Scientist: How does a binder grip a surface where greasy side chains lie among acids and bases? That is the problem on this bacterial YchJ family protein.

Target: MTNHCYCGNNGSFAQCCEPLIRTAKKPLTPEQLMRSRYSAYSTGNAQYLLDTLAPEKRQLDEKAKIQQTIDSTKWIGLKIVSTEFDDSKPNQGSVEFVAFYQENGIQQLHECSRFIKQDSHWFYLDGEHLPPIKIGRNDRCFCNSGKKYKKCHGN

Starting minibinder: MITILDADVRLKSDFRDRPYFRLRVRYRDDEGEEVAYLIYLVEEGSFSGYFPNPESARRFERLLREERGELLYLVAREYERELRR

The predicted pose of the binder on its target:
Amino acid sequence: MTNHCYCGNNGSFAQCCEPLIRTAKKPLTPEQLMRSRYSAYSTGNAQYLLDTLAPEKRQLDEKAKIQQTIDSTKWIGLKIVSTEFDDSKPNQGSVEFVAFYQENGIQQLHECSRFIKQDSHWFYLDGEHLPPIKIGRNDRCFCNSGKKYKKCHGN
Amino acid sequence: MITILDADVRLKSDFRDRPYFRLRVRYRDDEGEEVAYLIYLVEEGSFSGYFPNPESARRFERLLREERGELLYLVAREYERELRR
């Protein structure tokens, strides 16, 4: 079976998000950045998350808040719903996604996140929360196993 | 009195390949201006909103109760636009 990155893309972490997190390689799109930030949460890289947050959004204790999220949240899946890009605004973009985590059962973070490009680098700006999208028992599981939800994470 | 000031309505396919509408509604009520982020689940015929606190939940329930017809009109209008594409 093909390995998947933490972010759900085909290919290993080493072939997908790891170079963006651990080298000078830069995300080329809002989606690539969002996926790498998800993977950074999953692998515990608080510095990457701070460095890719828009500078104007960083508070004094921001890295500590990021670390607290890393320590307290078990991320178990990511699905991209859509990406939006307006050619007339080449330095802006958004990504709508559902991130799944374990906290007394399966939980969802459904968010439409905004991204800005400054000095040739994409940054996460902020996001608006949306309601969960419930998964039916016979829907394909979010984990890319190919199984129905009831026979996988919904068991 | 609630006044809808503007709305961005988009037809989407979720990660299950099921249709829904994402709505960003800017409105004014007696507590001031606010933005509501809603989804309309086509399969269920219902609106859902995100409620980070009781105040948001209360204002959303009022918006939905008092402006349901207008919100449904906005969904229907966007659906008609999508059929023409």
């Amino acid at each position: 079976m093909t390995n998947h990155c933490y972010c759900g893309n085909n290919g290993s972490f080493a072939q997908c998000c790891e170079p963006l997190i651990r080298t000078a390689k830069k995300p080329l799109t809002p989606e690539q950045l969002m996926r790498s930030r998800y993977s950074a949460y999953s692998t515990g890289n608080a510095q990457y998350l701070l460095d890719t947050l828009a500078p104007e959004k960083r508070q004094l204790d921001e890295k500590a808040k990021i670390q607290q999220t890393i320590d307290s949240t078990k991320w178990i899946g990511l699905k991209i719903v859509s990406t939006e890009f307006d050619d007339s605004k080449p330095n802006q973009g958004s990504v709508e996604f559902v991130a799944f985590y374990q906290e007394n059962g399966i939980q969802q973070l459904h968010e439409c996140s905004r991204f800005i490009k400054q000095d040739s680098h994409w940054f996460y700006l902020d996001g608006e929360h949306l309601p969960p999208i419930k998964i039916g028992r016979n829907d394909r599981c979010f984990c890319n196993s190919g199984k129905k939800y009831k026979k996988c994470h919904g068991n | 009195m609630i006044t809808i000031l503007d709305a961005d309505v988009r037809l989407k396919s979720d990660f299950r390949d099921r249709p829904y509408f994402r709505l960003r509604v800017r409105y004014r009520d007696d507590e001031g201006e606010e933005v509501a982020y809603l989804i309309y689940l086509v399969e269920e015929g219902s609106f859902s909103g995100y409620f980070p606190n009781p105040e948001s939940a209360r204002r959303f329930e009022r918006l939905l109760r008092e402006e349901r017809g207008e919100l449904l009109y906005l969904v229907a209008r966007e659906y008609e636009r999508e059929l023409r594409r």

Colleague: It has to cover the nonpolar surface while offering partners to nearby charges. All the structures and outcomes here are computed, with no measured affinities behind them.

Scientist: How do arginine in place of the binder's Leu41 and alanine in place of its Ser56 affect recognition?

Colleague: Predicted recognition suffers, so neither is kept. On the third strand, Leu41 has no lasting contact, and arginine only grazes the target's Ile133 and Lys134. Helical position 56 stays out of the interface. The binder's Glu44 gains a salt bridge to Lys134, but its Tyr20 leaves target Val81.

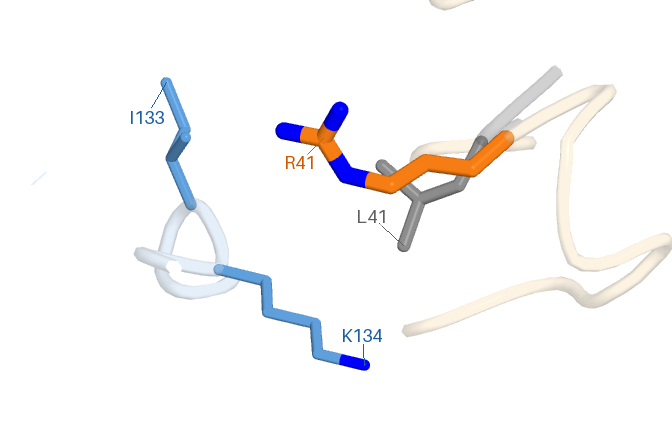
Arginine in place of Leu41 near target Ile133 and Lys134, with the old side chain gray, the new orange and the target blue. Throughout, dashed lines are the polar contacts of just the one model drawn; the discussion ignores those that don't recur across predictions.

Scientist: True or false: with lysine in place of Arg10 and alanine in place of Gly49, the design binds less well.

Colleague: False; it is predicted to bind about as well. Lysine preserves the first strand's salt bridge to target Glu84, and loop position 49 brushes target Pro131 either way. The starting design stays.

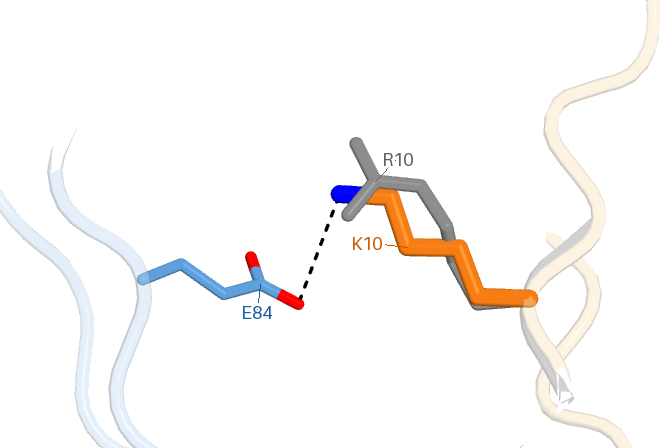
Lysine in place of Arg10, beside target Glu84.

Scientist: True or false: phenylalanine in place of Leu38, with arginine in place of Leu41, strengthens binding.

Colleague: True, predicted binding improves greatly, and both substitutions carry forward. Position 38 only skims target Leu130, before and after. Arg41 now hydrogen-bonds to the backbone of target Pro132 and rests against Lys134 despite their like charges. The binder's Glu44 pairs with that lysine, perhaps easing the repulsion, while its Tyr50 trades a hydrogen bond to target His129 for contact with Pro131. Neither substitution can take sole credit.

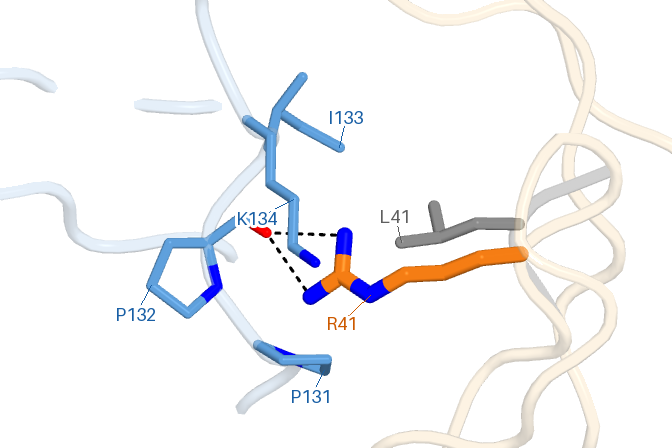
Arginine in place of Leu41, beside target Pro131, Pro132, Ile133 and Lys134.

Scientist: What does alanine in place of Ser56 do to affinity by itself?

Colleague: It reduces predicted affinity relative to the best design so far. Neither residue steadily touches the target, so contacts don't explain it. This substitution may also have hurt the first design.

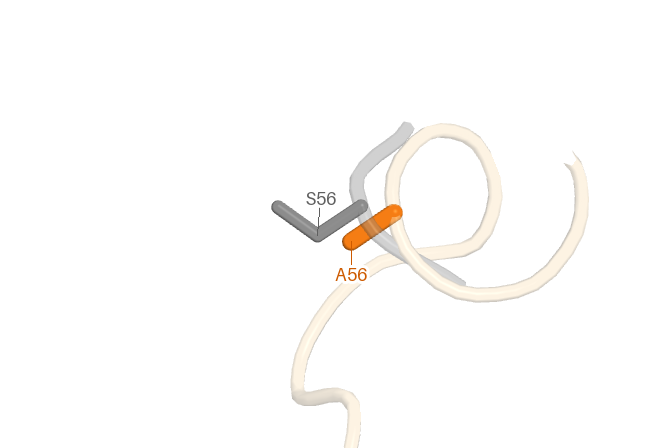
Alanine in place of Ser56, with no target residue close enough to draw.

Scientist: Would arginine in place of Tyr37 and leucine in place of Arg41 make the binder better?

Colleague: Probably not; it looks far worse, with no reliable placement on the target. The pair removes both the ring lying against target Glu128 and the hydrogen bond to Pro132, and either loss could matter.

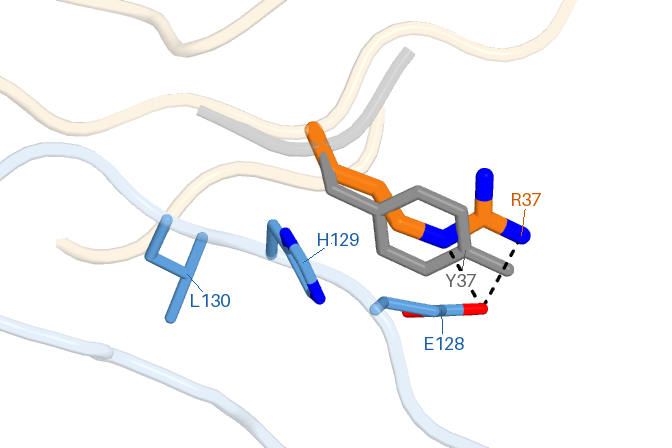
Arginine in place of Tyr37, with target Glu128, His129 and Leu130.

Scientist: What's the binding outcome of arginine in place of Glu55?

Colleague: A predicted reduction. This reverses a charge on the helix, but neither side chain holds a target contact, so the interface offers no explanation.

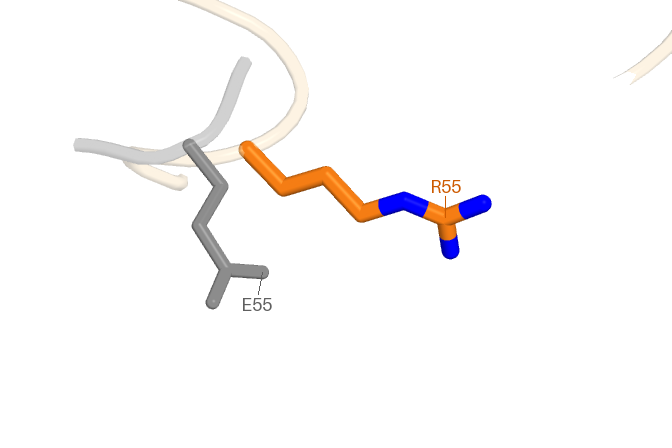
Arginine in place of Glu55, with no target residue within drawing range.

Scientist: Could you help me understand how valine in place of both Phe15 and Ile39 affects recognition?

Colleague: Modelled recognition suffers badly. From its loop, Phe15 nestles among the target's Lys79, Val98, Phe100, Ile133 and Ile135, whereas valine reaches only Ile133. Position 39 still meets target Pro131, though the binder's Ser48 no longer does. An underfilled hydrophobic pocket is a plausible cause, but both substitutions may contribute.

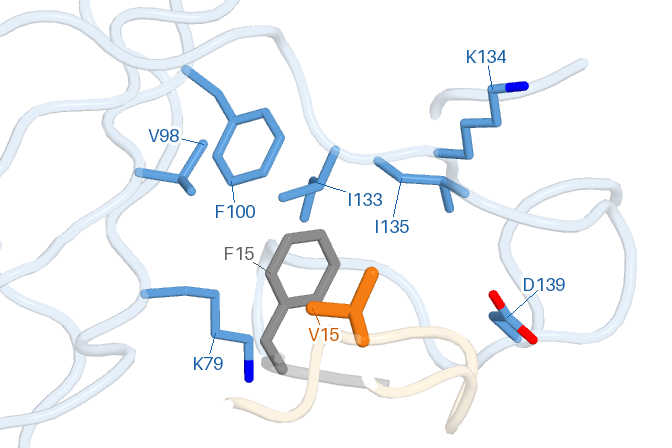
Valine in place of Phe15, among target Lys79, Val98, Phe100, Ile133 and Ile135.

Scientist: True or false: lysine in place of Arg10, alone, falls short of the best design so far.

Colleague: False; computed binding is about the same. Lysine still touches target Glu84, though without arginine's salt bridge, suggesting that this particular pairing is dispensable. Arg10 stays.

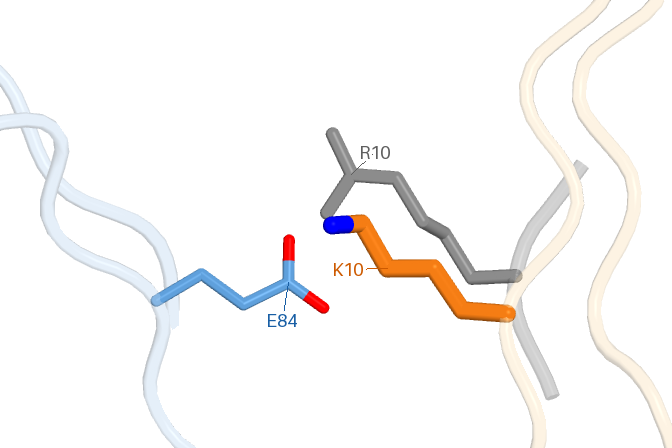
Lysine in place of Arg10, near target Glu84.

Scientist: True or false: methionine in place of Arg16, with isoleucine in place of Arg22, strengthens binding.

Colleague: False; predicted binding gets much weaker. Loop residue Arg16 pairs with target Asp139 and hydrogen-bonds to the Lys134 backbone, while Arg22, on the second strand, bridges target Glu84 and Glu96. Methionine leans on the target's Ile135 and Asp139, and isoleucine keeps contact with Leu130, but neither can balance an acid, which probably explains the drop.

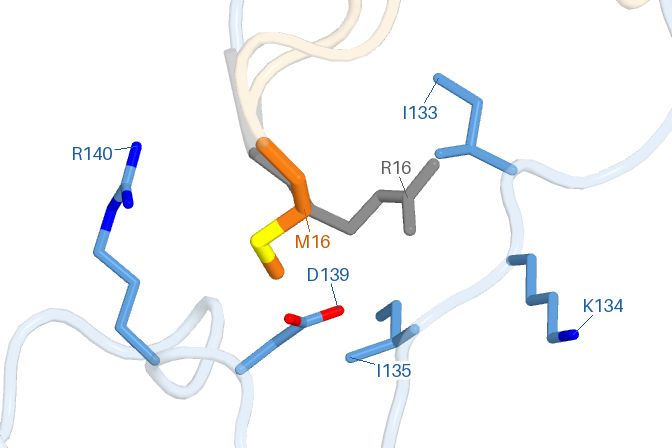
Methionine in place of Arg16, near target Lys134, Ile135 and Asp139.

Scientist: What do asparagine in place of Lys12 and tryptophan in place of Phe38 do to affinity?

Colleague: They sharply reduce it in the prediction. On the first strand, asparagine keeps the hydrogen bond to target Ser82, adds one to Glu96 and touches Val81, but forfeits the Glu84 salt bridge. Tryptophan, like phenylalanine, merely grazes target Leu130. The binder's Arg16 also loses its bond to the target backbone, so the blame is hard to assign.

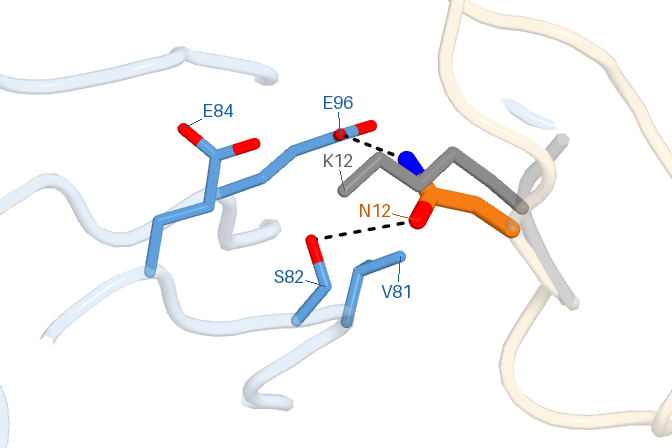
Asparagine in place of Lys12, with target Val81, Ser82, Glu84 and Glu96.

Scientist: Would lysine in place of Arg41 make the binder better?

Colleague: Probably not; it is predicted to be far worse. Lysine keeps the charge but loses the contacts with target Pro132 and Lys134. Arginine's longer reach and flat group of hydrogen-bond donors seem to supply something that charge alone cannot.

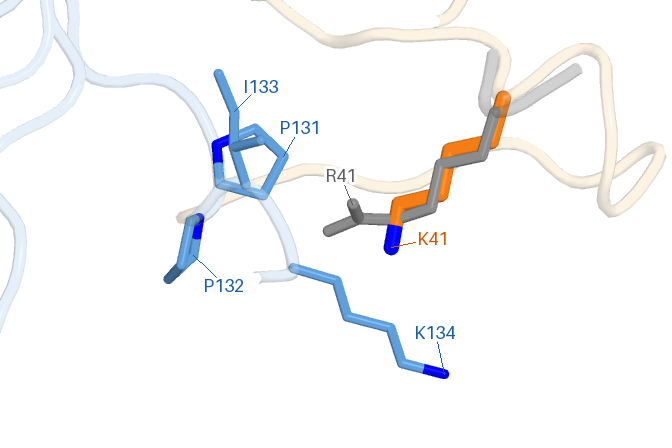
Lysine in place of Arg41, with target Pro132 and Lys134.

Scientist: What's the binding outcome of histidine in place of Tyr37?

Colleague: No meaningful shift is predicted. Either ring lies against target Glu128 from the third strand, so the smaller one apparently suffices. Tyr37 is retained.

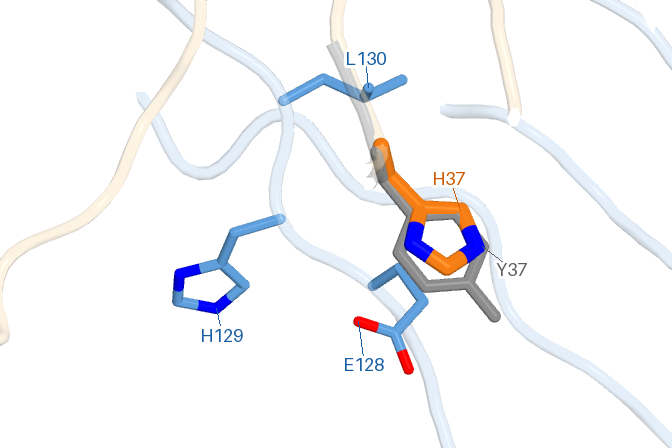
Histidine in place of Tyr37, beside target Glu128, His129 and Leu130.

Scientist: I wonder how tyrosine in place of Phe15 and isoleucine in place of Phe38 affect recognition.

Colleague: Predicted recognition suffers severely, and no trustworthy bound arrangement emerges. Tyrosine's hydroxyl may be costly to bury near target Phe100 and Ile133. Alternatively, Phe38, though scarcely touching target Leu130, may support the binder's sheet. This design cannot separate the two.

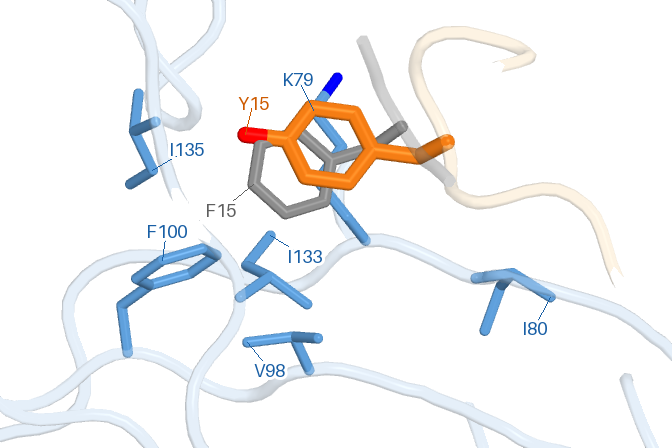
Tyrosine in place of Phe15, with target Lys79, Val98, Phe100 and Ile133.

Scientist: True or false: with valine in place of Ile2, binding is weaker than in the best design so far.

Colleague: False; it is predicted to bind better, and Val2 carries forward. Neither residue at this loop position engages the target. Elsewhere, the binder's Lys12 gains contact with target Val81, its Phe15 exchanges target Val98 for Phe142, and its Tyr20 hydrogen-bonds to target His110, while its Arg16 loses packing against target Lys134. The benefit seems indirect, and its cause is unclear.

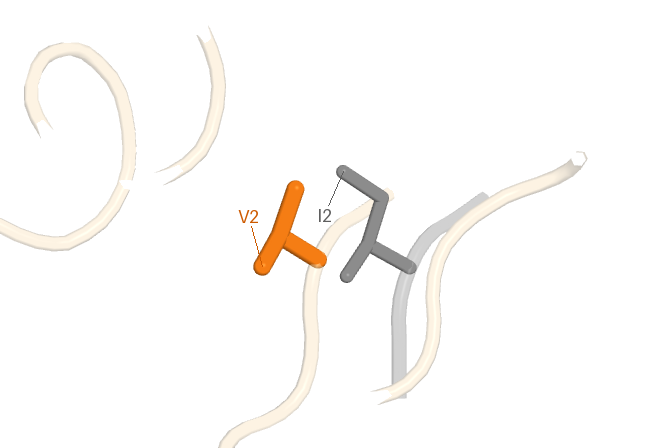
Valine in place of Ile2, with no target residue near enough to show.

Scientist: True or false: glutamate in place of Phe15, with valine in place of Ile39, strengthens binding.

Colleague: False; expected binding is far weaker, and the complex cannot be modelled with confidence. Beforehand, Phe15 fills its pocket and bonds through its backbone to target Arg140, while Ile39 meets target Pro131. Burying a carboxylate among nonpolar groups is probably costly, though that substitution isn't isolated.

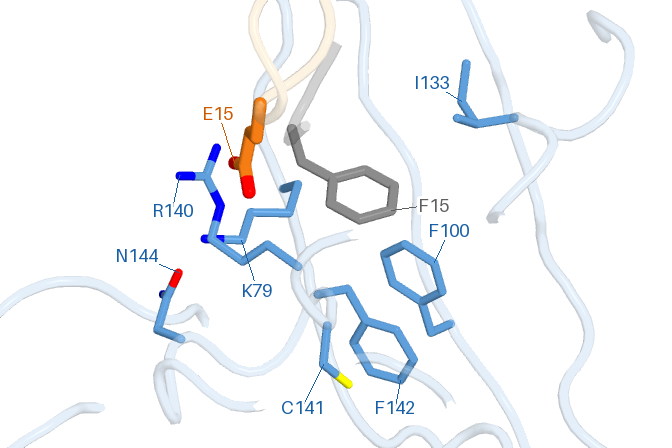
Glutamate in place of Phe15, laid onto the earlier design's pose, among target Lys79, Phe100, Ile133, Arg140 and Phe142.

Scientist: What does asparagine in place of Asp17 do to affinity?

Colleague: It greatly reduces predicted affinity. Asp17, on the second strand, forms a salt bridge with target Arg140, whereas the similarly sized but neutral amide finds no steady partner. That points to charge. Contacts with the target's Val81, Phe142 and His110 also go.

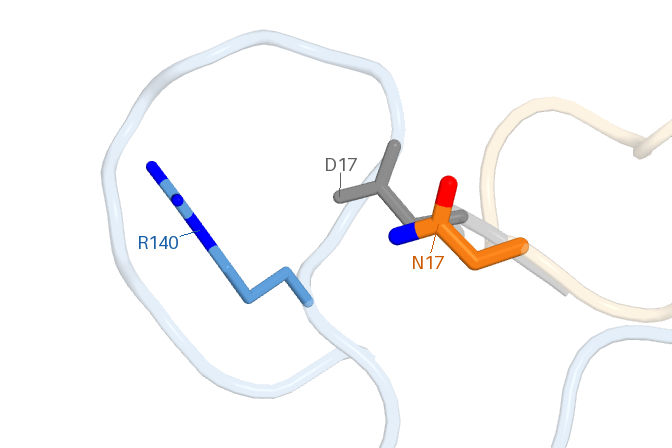
Asparagine in place of Asp17, with target Arg140.

Scientist: Would valine in place of Ile39, on its own, make the binder better?

Colleague: Probably not; the prediction is worse. Both touch target Pro131 from the third strand, but those contacts with Val81, Phe142 and His110 again disappear, while the binder's Phe15 regains target Val98. Isoleucine's extra carbon may help seat the binder, so valine could account for part of the losses when Phe15 changes too.

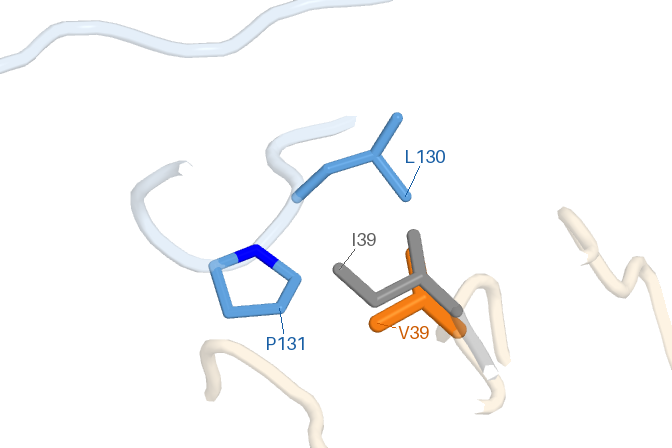
Valine in place of Ile39, beside target Leu130 and Pro131.

Scientist: What's the binding outcome of aspartate in place of Arg16?

Colleague: A large predicted reduction. The salt bridge to target Asp139 gives way to two neighbouring negative charges, which presumably repel, and the bond to the Lys134 backbone is lost. The binder's adjacent Phe15 also loses touch with target Ile135 and Phe142.

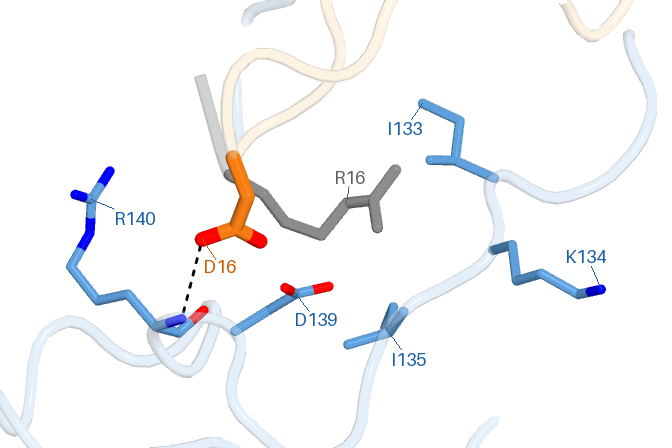
Aspartate in place of Arg16, near target Lys134, Ile135 and Asp139.

Scientist: Which design comes out best overall?

Colleague: The one with valine in place of Ile2, phenylalanine in place of Leu38 and arginine in place of Leu41. It is predicted to be far better than the start, with a confidently modelled interface.

Final sequence: MVTILDADVRLKSDFRDRPYFRLRVRYRDDEGEEVAYFIYRVEEGSFSGYFPNPESARRFERLLREERGELLYLVAREYERELRR

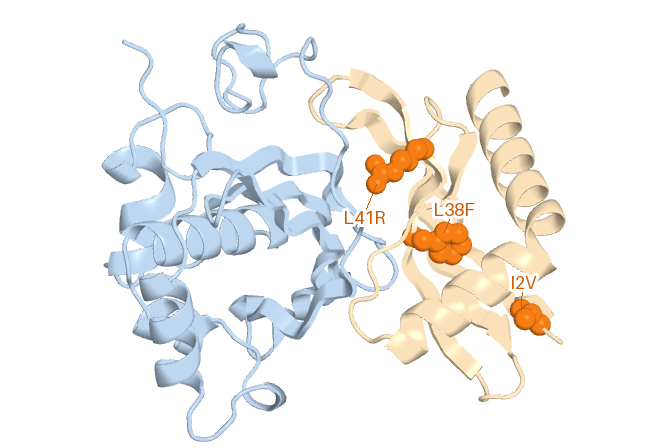
The final complex, with the target pale blue, the binder pale orange and the substituted side chains as orange spheres.

Scientist: So what does this target want from a binder?

Colleague: The predictions favor a nonpolar ring followed by two matched charges: Phe15 in the pocket around target Phe100 and Ile133, Arg16 facing target Asp139, and Asp17 facing target Arg140. Along the target's proline-containing loop, they favor isoleucine at binder position 39 and specifically arginine at 41. The binder's Lys12 and Arg22 offer positive charge to the target's Glu84 and Glu96 patch, although the evidence for those two, like that for Phe15 and Phe38, comes only from paired substitutions.

Binder position 10 tolerates lysine, and 37 tolerates histidine. The predictions argue against a smaller or more polar side chain at 15, reversed charge at 16 and lost charge at 17. Even away from the interface, they favor Val2 and keeping Glu55 and Ser56, so a residue without target contacts should not be assumed free to change.